The target is the multidrug resistance operon repressor from Marinomonas spartinae.

Target sequence: MEDQALALRSLFIGSIDSLKIAMKKAMMEQNISGSPLLFFVLDHIQNIPNCTALDISQKMHRDKGQVTRVIKELIDKGLVTKQINQRDRRSNFIFLTEEGKAYHRILKHADNDAITLMKTNISSEELDTFLRVGQRMLQNIQSHIKEP

Starting nanobody, numbered sequentially along its chain: DVQLVESGGGLVQPGGSLRLSCAASGRTISFDLVGWFRQAPGKAREFVVAIGGSGVIEDAVSLEGRFTISRDNAKNTVYLQINSLRPEDTAVYYCASEYSLFFDAEDLEKYADYWGQGTLVTVSS

The structures here are computed rather than measured, so read every effect on binding as a prediction.

Trial 1. The binder's Phe31 rests on target Arg9 and Ile13, its Glu58 touches target Ile21, and its Asp104 pairs with target Lys24. Phe31 to Gln, Glu58 to Phe and Asp104 to Thr: good idea or bad idea for binding?

Prediction: Bad idea; expected binding drops sharply. The variant cannot be placed reliably on the target. Losing an aromatic contact and a salt bridge together may be the cause.

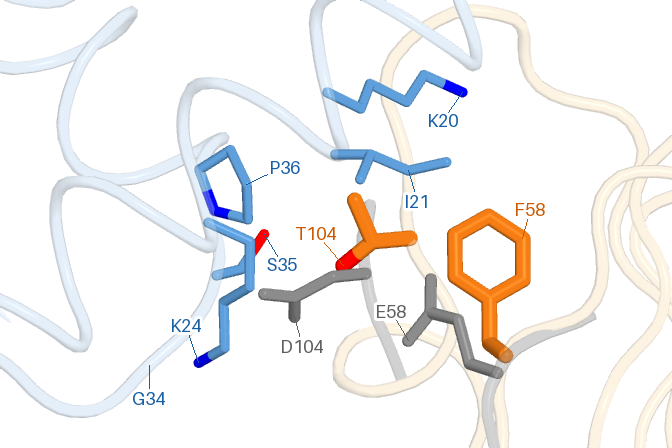
Asp104 to Thr and Glu58 to Phe near target Ile21 and Lys24, with old side chains gray, new ones orange and target residues blue. In every panel, a dashed line is a polar contact in that particular model; the text counts only contacts that most of the models share.

Trial 2. Would Phe31 to Ser, Val56 to Pro and Lys110 to Thr strengthen the binder's grip? In that order, the old residues meet target Arg9 and Ile13, Asp17 and Ile21, and Glu73.

Prediction: No, the modelled grip weakens. The new contacts are uncertain, but serine offers little hydrophobic surface and threonine cannot keep lysine's salt bridge.

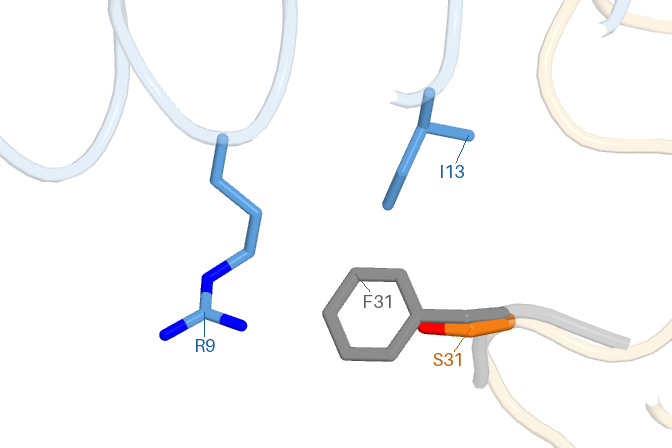
Phe31 to Ser beside target Arg9 and Ile13, with the variant laid onto the earlier design's pose.

Trial 3. Can you tell me how binding shifts, if at all, with Gly53 to Ser, Val56 to Leu and Glu98 to Lys? Gly53 and Val56 contact target Asp17, Val56 also target Ile21, and Glu98 engages target Arg62 and Gln66.

Prediction: Computed binding shifts downward, and no trustworthy arrangement emerges. Lysine may be repelled by target Arg62. The starting nanobody remains the best design so far.

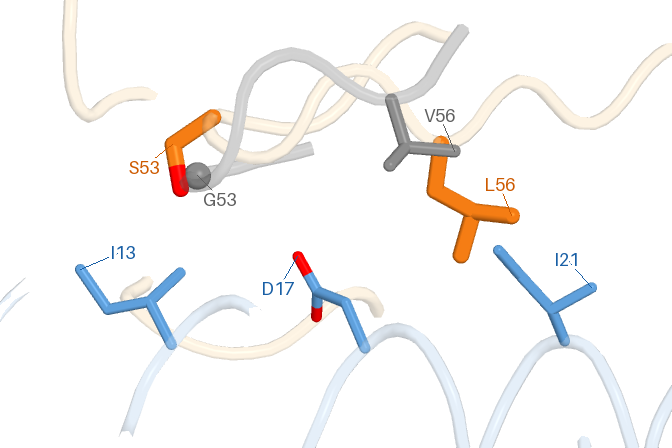
Val56 to Leu and Gly53 to Ser near target Ile13, Asp17 and Ile21.

Trial 4. The binder's Tyr99 and Ser100 graze target Arg62, while Phe102 lies against target Leu37, Phe40 and Met60. Briefly: Tyr99 to Pro, Ser100 to Asn, Phe102 to Trp, and binding?

Prediction: Modelled binding improves, and all three carry forward. Trp102 sits on target Ile16 and Phe40, Asn100 leans on target Arg62, and Pro99 makes no lasting contact. The larger ring may fill this hydrophobic patch better, though its effect is not isolated.

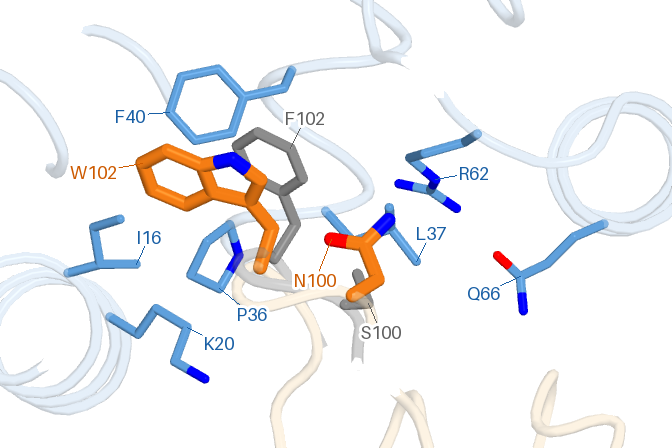
Phe102 to Trp and Ser100 to Asn among target Ile16, Leu37, Phe40 and Arg62.

Trial 5. The binder's Glu98 hydrogen-bonds to target Gln66, and Phe103 covers target Leu37 and Gln66. Glu98 to Asp with Phe103 to Met: good idea or bad?

Prediction: Good idea; predicted affinity rises, and both are kept. Each still contacts target Gln66. Elsewhere, Trp102 gains a backbone hydrogen bond to target Leu37, and Asp113 a salt bridge to target Arg62. A shorter acid and a flexible methionine may let the CDR3 loop settle more snugly.

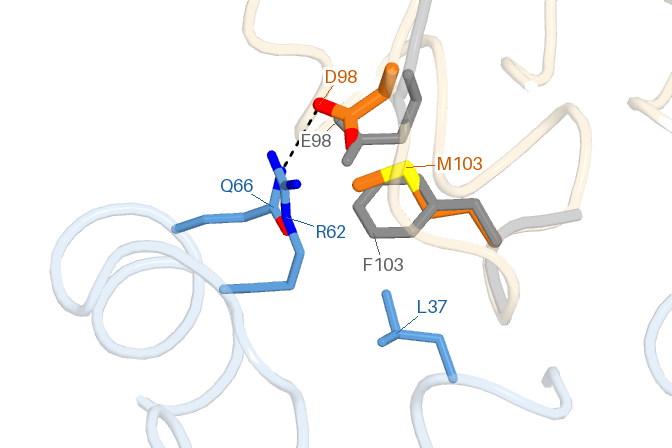
Phe103 to Met and Glu98 to Asp near target Leu37, Arg62 and Gln66.

Trial 6. Would Leu33 to Tyr, Val56 to Arg and Tyr111 to Phe tighten the grip? Leu33 has no regular partner, Val56 touches target Ile21, and Tyr111 covers target Leu37, Arg69 and Val70 while hydrogen-bonding to Glu73.

Prediction: No, computed binding stays roughly where it was, and none is kept. Phe111 trades that hydrogen bond for packing against target Leu38 and Glu73, and Arg56 bonds to target Ser18. Lost backbone bonds at binder Gly53 and Trp102 may offset these gains.

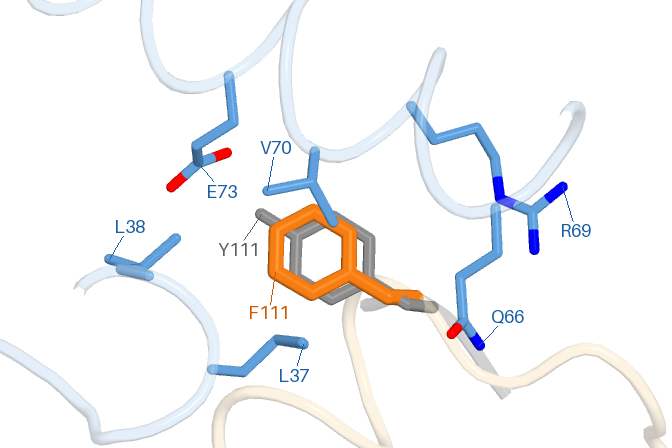
Tyr111 to Phe among target Leu37, Leu38, Arg69, Val70 and Glu73.

Trial 7. How does binding shift, if at all, with Gly53 to Phe, Asp98 to Asn and Tyr111 to Trp? The old residues hydrogen-bond to target Asp17, Gln66 and Glu73, respectively.

Prediction: It shifts far downward in the model. All three bonds disappear, although Phe53 reaches target Ile13. Trp111 also loses target Arg69 and Val70, suggesting that its ring is too large for this spot.

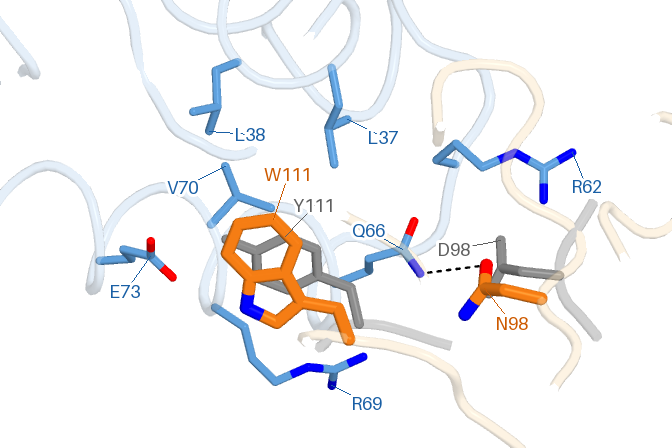
Tyr111 to Trp and Asp98 to Asn near target Leu37, Gln66, Arg69 and Glu73.

Trial 8. The binder's Pro99 now rests on target Arg62, while Asp104 and Lys110 form salt bridges with target Lys24 and Glu73. In brief, what do Pro99 to Gln, Asp104 to Leu and Lys110 to Tyr do to binding?

Prediction: They are expected to impair it. Gln99 bonds to target Arg62 through its backbone and Leu104 nestles among target Lys20, Ile21, Lys24 and Pro36, but Tyr110 finds no stable partner. The added packing probably cannot replace the charge pairs.

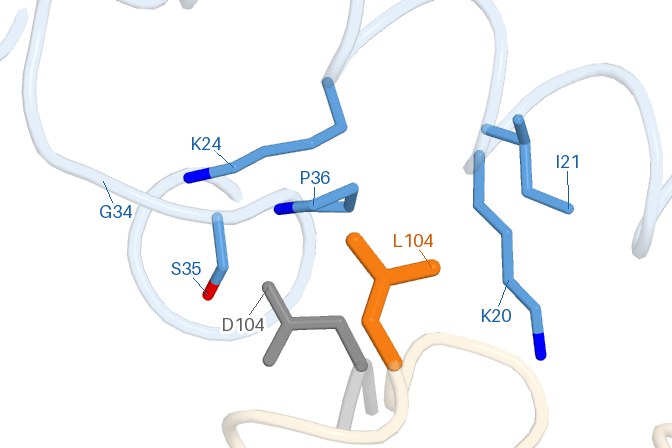
Asp104 to Leu beside target Lys20, Ile21, Lys24 and Pro36.

Trial 9. The binder's Gly53 and Ser54 hydrogen-bond to target Asp17, and Asn100 to target Gln66. Gly53 to Leu, Ser54 to Glu and Asn100 to Leu: good idea or bad?

Prediction: Bad idea; modelled binding falls steeply. Leu53 and Glu54 touch target Ile13 and Leu100 stays on target Arg62, but those hydrogen bonds are gone. Glutamate is plausibly a poor neighbour for the acidic target Asp17.

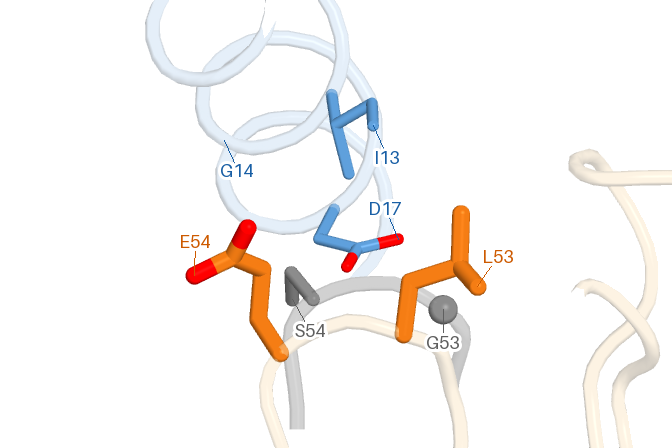
Ser54 to Glu and Gly53 to Leu near target Ile13, Gly14 and Asp17.

Trial 10. Would Asp98 to Asn, Asp107 to Tyr and Tyr111 to Gly strengthen the hold? Asp98 bonds to target Gln66, Asp107 to target Ser35, and Tyr111 spans target Leu37, Arg69 and Val70.

Prediction: No, the predicted hold is much weaker. Asn98 and the Gly111 backbone bond to target Arg62 instead. Tyr107 moves onto target Leu37, Leu38, Val70 and Glu73, but apparently cannot make up for the missing ring and its own lost hydrogen bond.

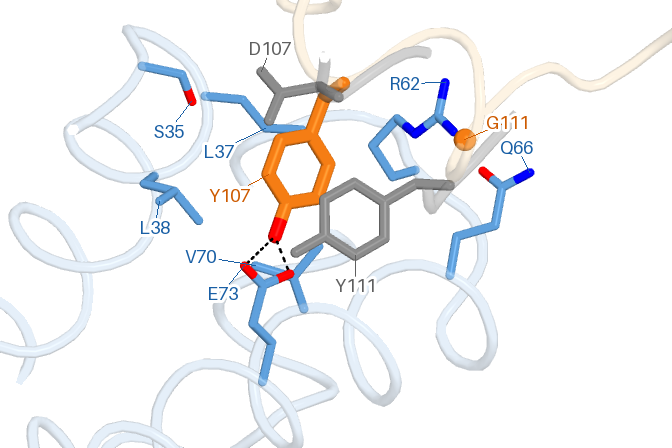
Tyr111 to Gly and Asp107 to Tyr among target Ser35, Leu37, Val70 and Glu73.

Trial 11. Could you say how binding shifts, if at all, with Gly53 to Pro, Val56 to Arg and Tyr111 to Phe? Gly53 bonds to target Asp17, Val56 touches target Ile21, and Tyr111 bonds to target Glu73.

Prediction: Expected binding shifts upward, making this the best design so far. Pro53 presses on target Ile13 and Asp17, Arg56 on target Ile21, and Phe111 on target Leu37, Arg69, Val70 and Glu73. Trial 6 shared the latter two substitutions, so the difference lies in adding Pro53, which may stiffen CDR2, or in keeping Leu33.

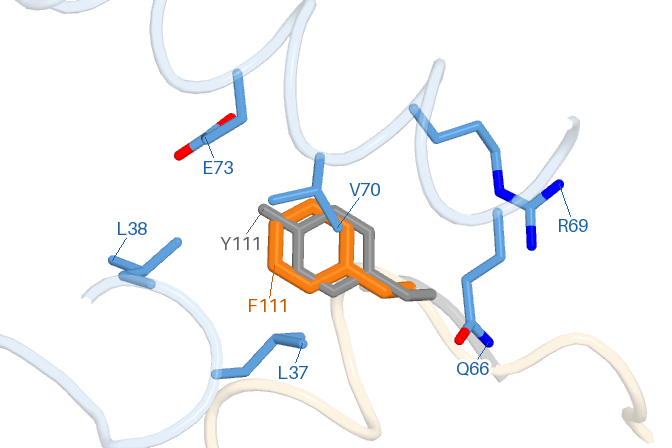
Tyr111 to Phe beside target Leu37, Gln66, Arg69, Val70 and Glu73.

Trial 12. The binder's Phe31 covers target Arg9 and Ile13, Leu33 lacks a partner, Gly52 skims target Asp17, and Pro99 contacts target Arg62. Briefly: Phe31 to Asn, Leu33 to Tyr, Gly52 to Ala, Pro99 to Asp, and binding?

Prediction: Essentially no computed effect, so none carries forward. Asp99 forms a salt bridge with target Arg62, perhaps balancing reduced packing at Asn31 and the loss of Trp102's backbone bond. Tyr33 and Ala52 add little contact.

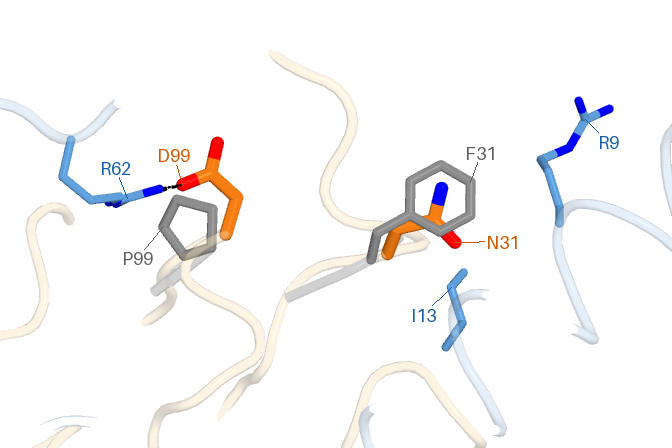
Pro99 to Asp and Phe31 to Asn with target Arg9, Ile13 and Arg62.

Trial 13. The binder's Pro99 and Asn100 lean on target Arg62, and Asn100 and Met103 contact target Gln66. Pro99 to Asp, Asn100 to Ser and Met103 to Phe: good idea or bad?

Prediction: Bad idea; predicted affinity drops. Asp99 again pairs with target Arg62, but neither Ser100 nor Phe103 engages target Gln66. Since Asp99 was tolerated in trial 12, these two are the likelier cause.

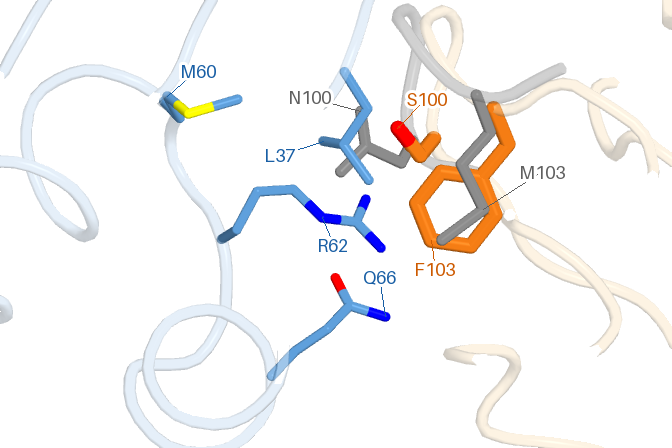
Met103 to Phe and Asn100 to Ser near target Leu37, Arg62 and Gln66.

Trial 14. Would Phe31 to Asp, Trp102 to Leu, Phe111 to Lys and Asp113 to Val firm up the grip? The three rings cover patches around target Ile13, Phe40 and Val70, respectively, and Asp113 pairs with target Arg69.

Prediction: No, the modelled grip weakens greatly, and the binder's position becomes uncertain. Removing so much aromatic surface probably undoes the hydrophobic centre of the interface.

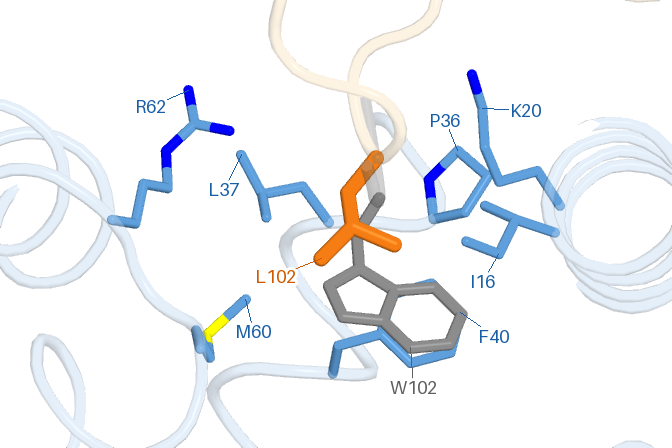
Trp102 to Leu among target Ile16, Lys20, Pro36, Leu37 and Phe40.

Trial 15. Which way does binding move, if at all, with Ser54 to Lys, Asn100 to Gly and Leu101 to Phe? Ser54 bonds to target Asp17, Asn100 to target Gln66, and Leu101 touches target Ile16.

Prediction: Computed binding moves sharply down. Lys54 turns to target Ser10 and Ile13, Gly100 only brushes target Arg62, and Phe101 keeps leucine's contacts. Glycine may loosen CDR3, as Met103 also lets go of target Gln66.

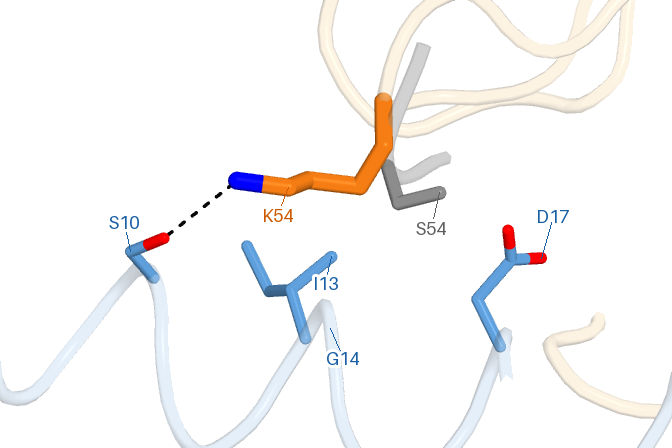
Ser54 to Lys near target Ser10, Ile13 and Asp17.

Trial 16. The binder's Leu33 makes no consistent contact, and Asp113 forms a salt bridge with target Arg69. In short, what do Leu33 to Tyr and Asp113 to Arg do to binding?

Prediction: They impair it in the model. Tyr33 grazes target Lys20, and Arg113 hardly reaches target Arg62, Asp63 and Gln66. Little seems to compensate for the lost salt bridge, and Trp102 comes away from target Leu37.

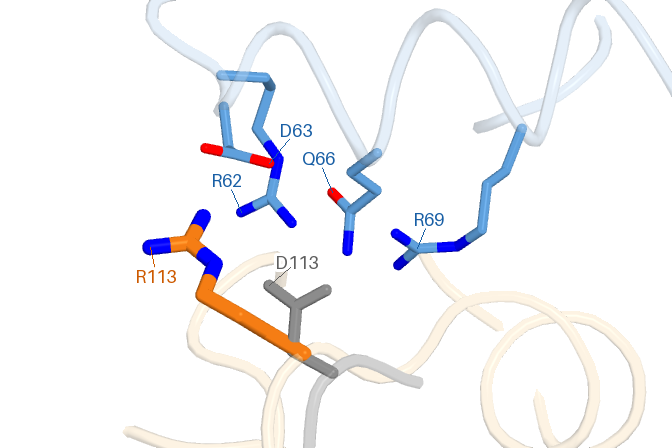
Asp113 to Arg near target Arg62, Asp63, Gln66 and Arg69.

Trial 17. The binder's Phe31 rests on target Arg9 and Ile13, Leu33 lacks a partner, Gly52 skims target Asp17, and Asp113 pairs with target Arg69. Phe31 to Asn, Leu33 to Tyr, Gly52 to Val and Asp113 to Arg: good idea or bad?

Prediction: Good idea; expected affinity rises, and all four are kept. Arg113 settles on target Asp63, while the others make only glancing contact. Binder Glu58 gains a salt bridge to target Lys20, and Ser54 leaves target Asp17. Only Asn31 and Val52 distinguish this from trial 16. They may reseat the binder, as their own contacts do not explain the gain.

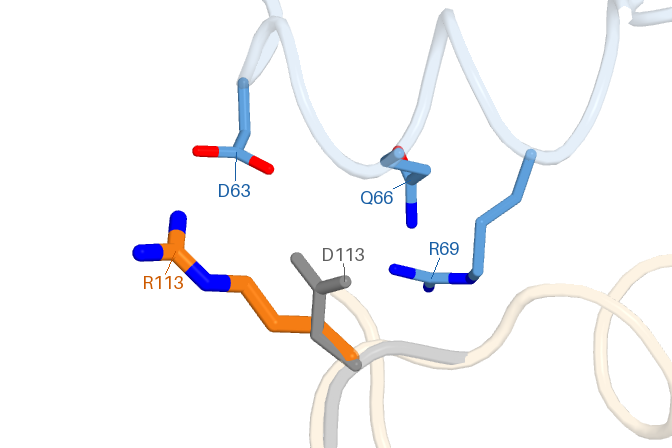
Asp113 to Arg beside target Asp63, Gln66 and Arg69.

Trial 18. Would Pro53 to Glu and Asp107 to Tyr strengthen the grip? Pro53 sits on target Ile13, and Asp107 bonds to target Ser35 and touches target Leu37.

Prediction: No, predicted binding is far weaker. Glu53 stays on target Ile13, Tyr107 switches its hydrogen bond to target Lys77, and binder Glu58 loses its salt bridge. An acid near target Asp17 and a bulky ring at binder position 107 could each be responsible.

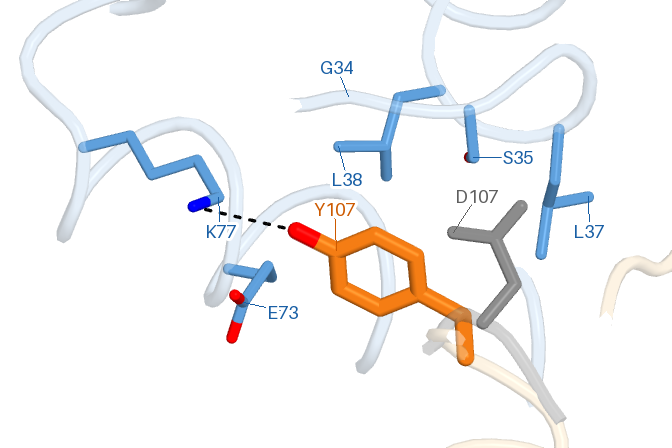
Asp107 to Tyr among target Ser35, Leu38, Glu73 and Lys77.

Which design comes out best overall? The one from trial 17, predicted to bind far better than the start, with a confidently modelled interface. It combines the substitutions of trials 4, 5, 11 and 17.

Final sequence: DVQLVESGGGLVQPGGSLRLSCAASGRTISNDYVGWFRQAPGKAREFVVAIVPSGRIEDAVSLEGRFTISRDNAKNTVYLQINSLRPEDTAVYYCASDPNLWMDAEDLEKFARYWGQGTLVTVSS

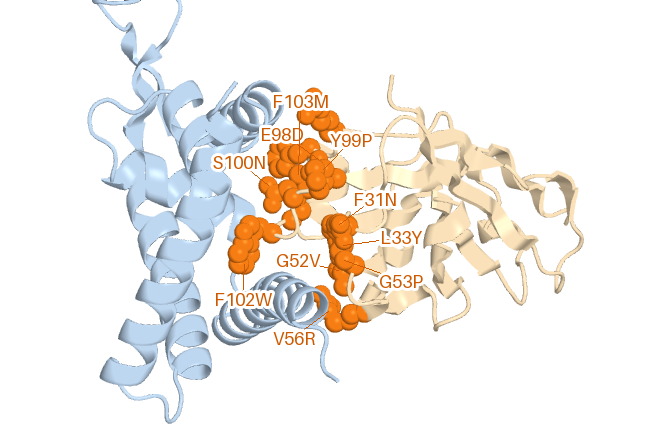
The whole final complex, with the target pale blue, the binder pale orange and side chains that differ from the start as orange spheres.

What does this target want from a binder? The predictions favor a hydrophobic centre in CDR3: Trp102 against target Ile16, Pro36 and Phe40, a flexible Met103 on target Leu37 and Gln66, and a single aromatic ring at 111 over target Leu37, Arg69 and Val70. Around it they favor polar partners: Asp98 for target Gln66, Asn100 for target Arg62, Asp104 for target Lys24, Asp107 for target Ser35 and Lys110 for target Glu73. In CDR2, a compact Pro53 meets target Ile13, while Arg56 and Glu58 pair with target Asp17 and Lys20. Arg113 is favored only alongside Asn31 and Val52.

The predictions disfavor designs with large side chains at binder positions 53 or 107, long charged ones at 54, no acid at 98 or 104, no asparagine at 100 once it is in place, or an enlarged or missing ring at 111. These substitutions all came in groups, so each single-position preference remains an inference.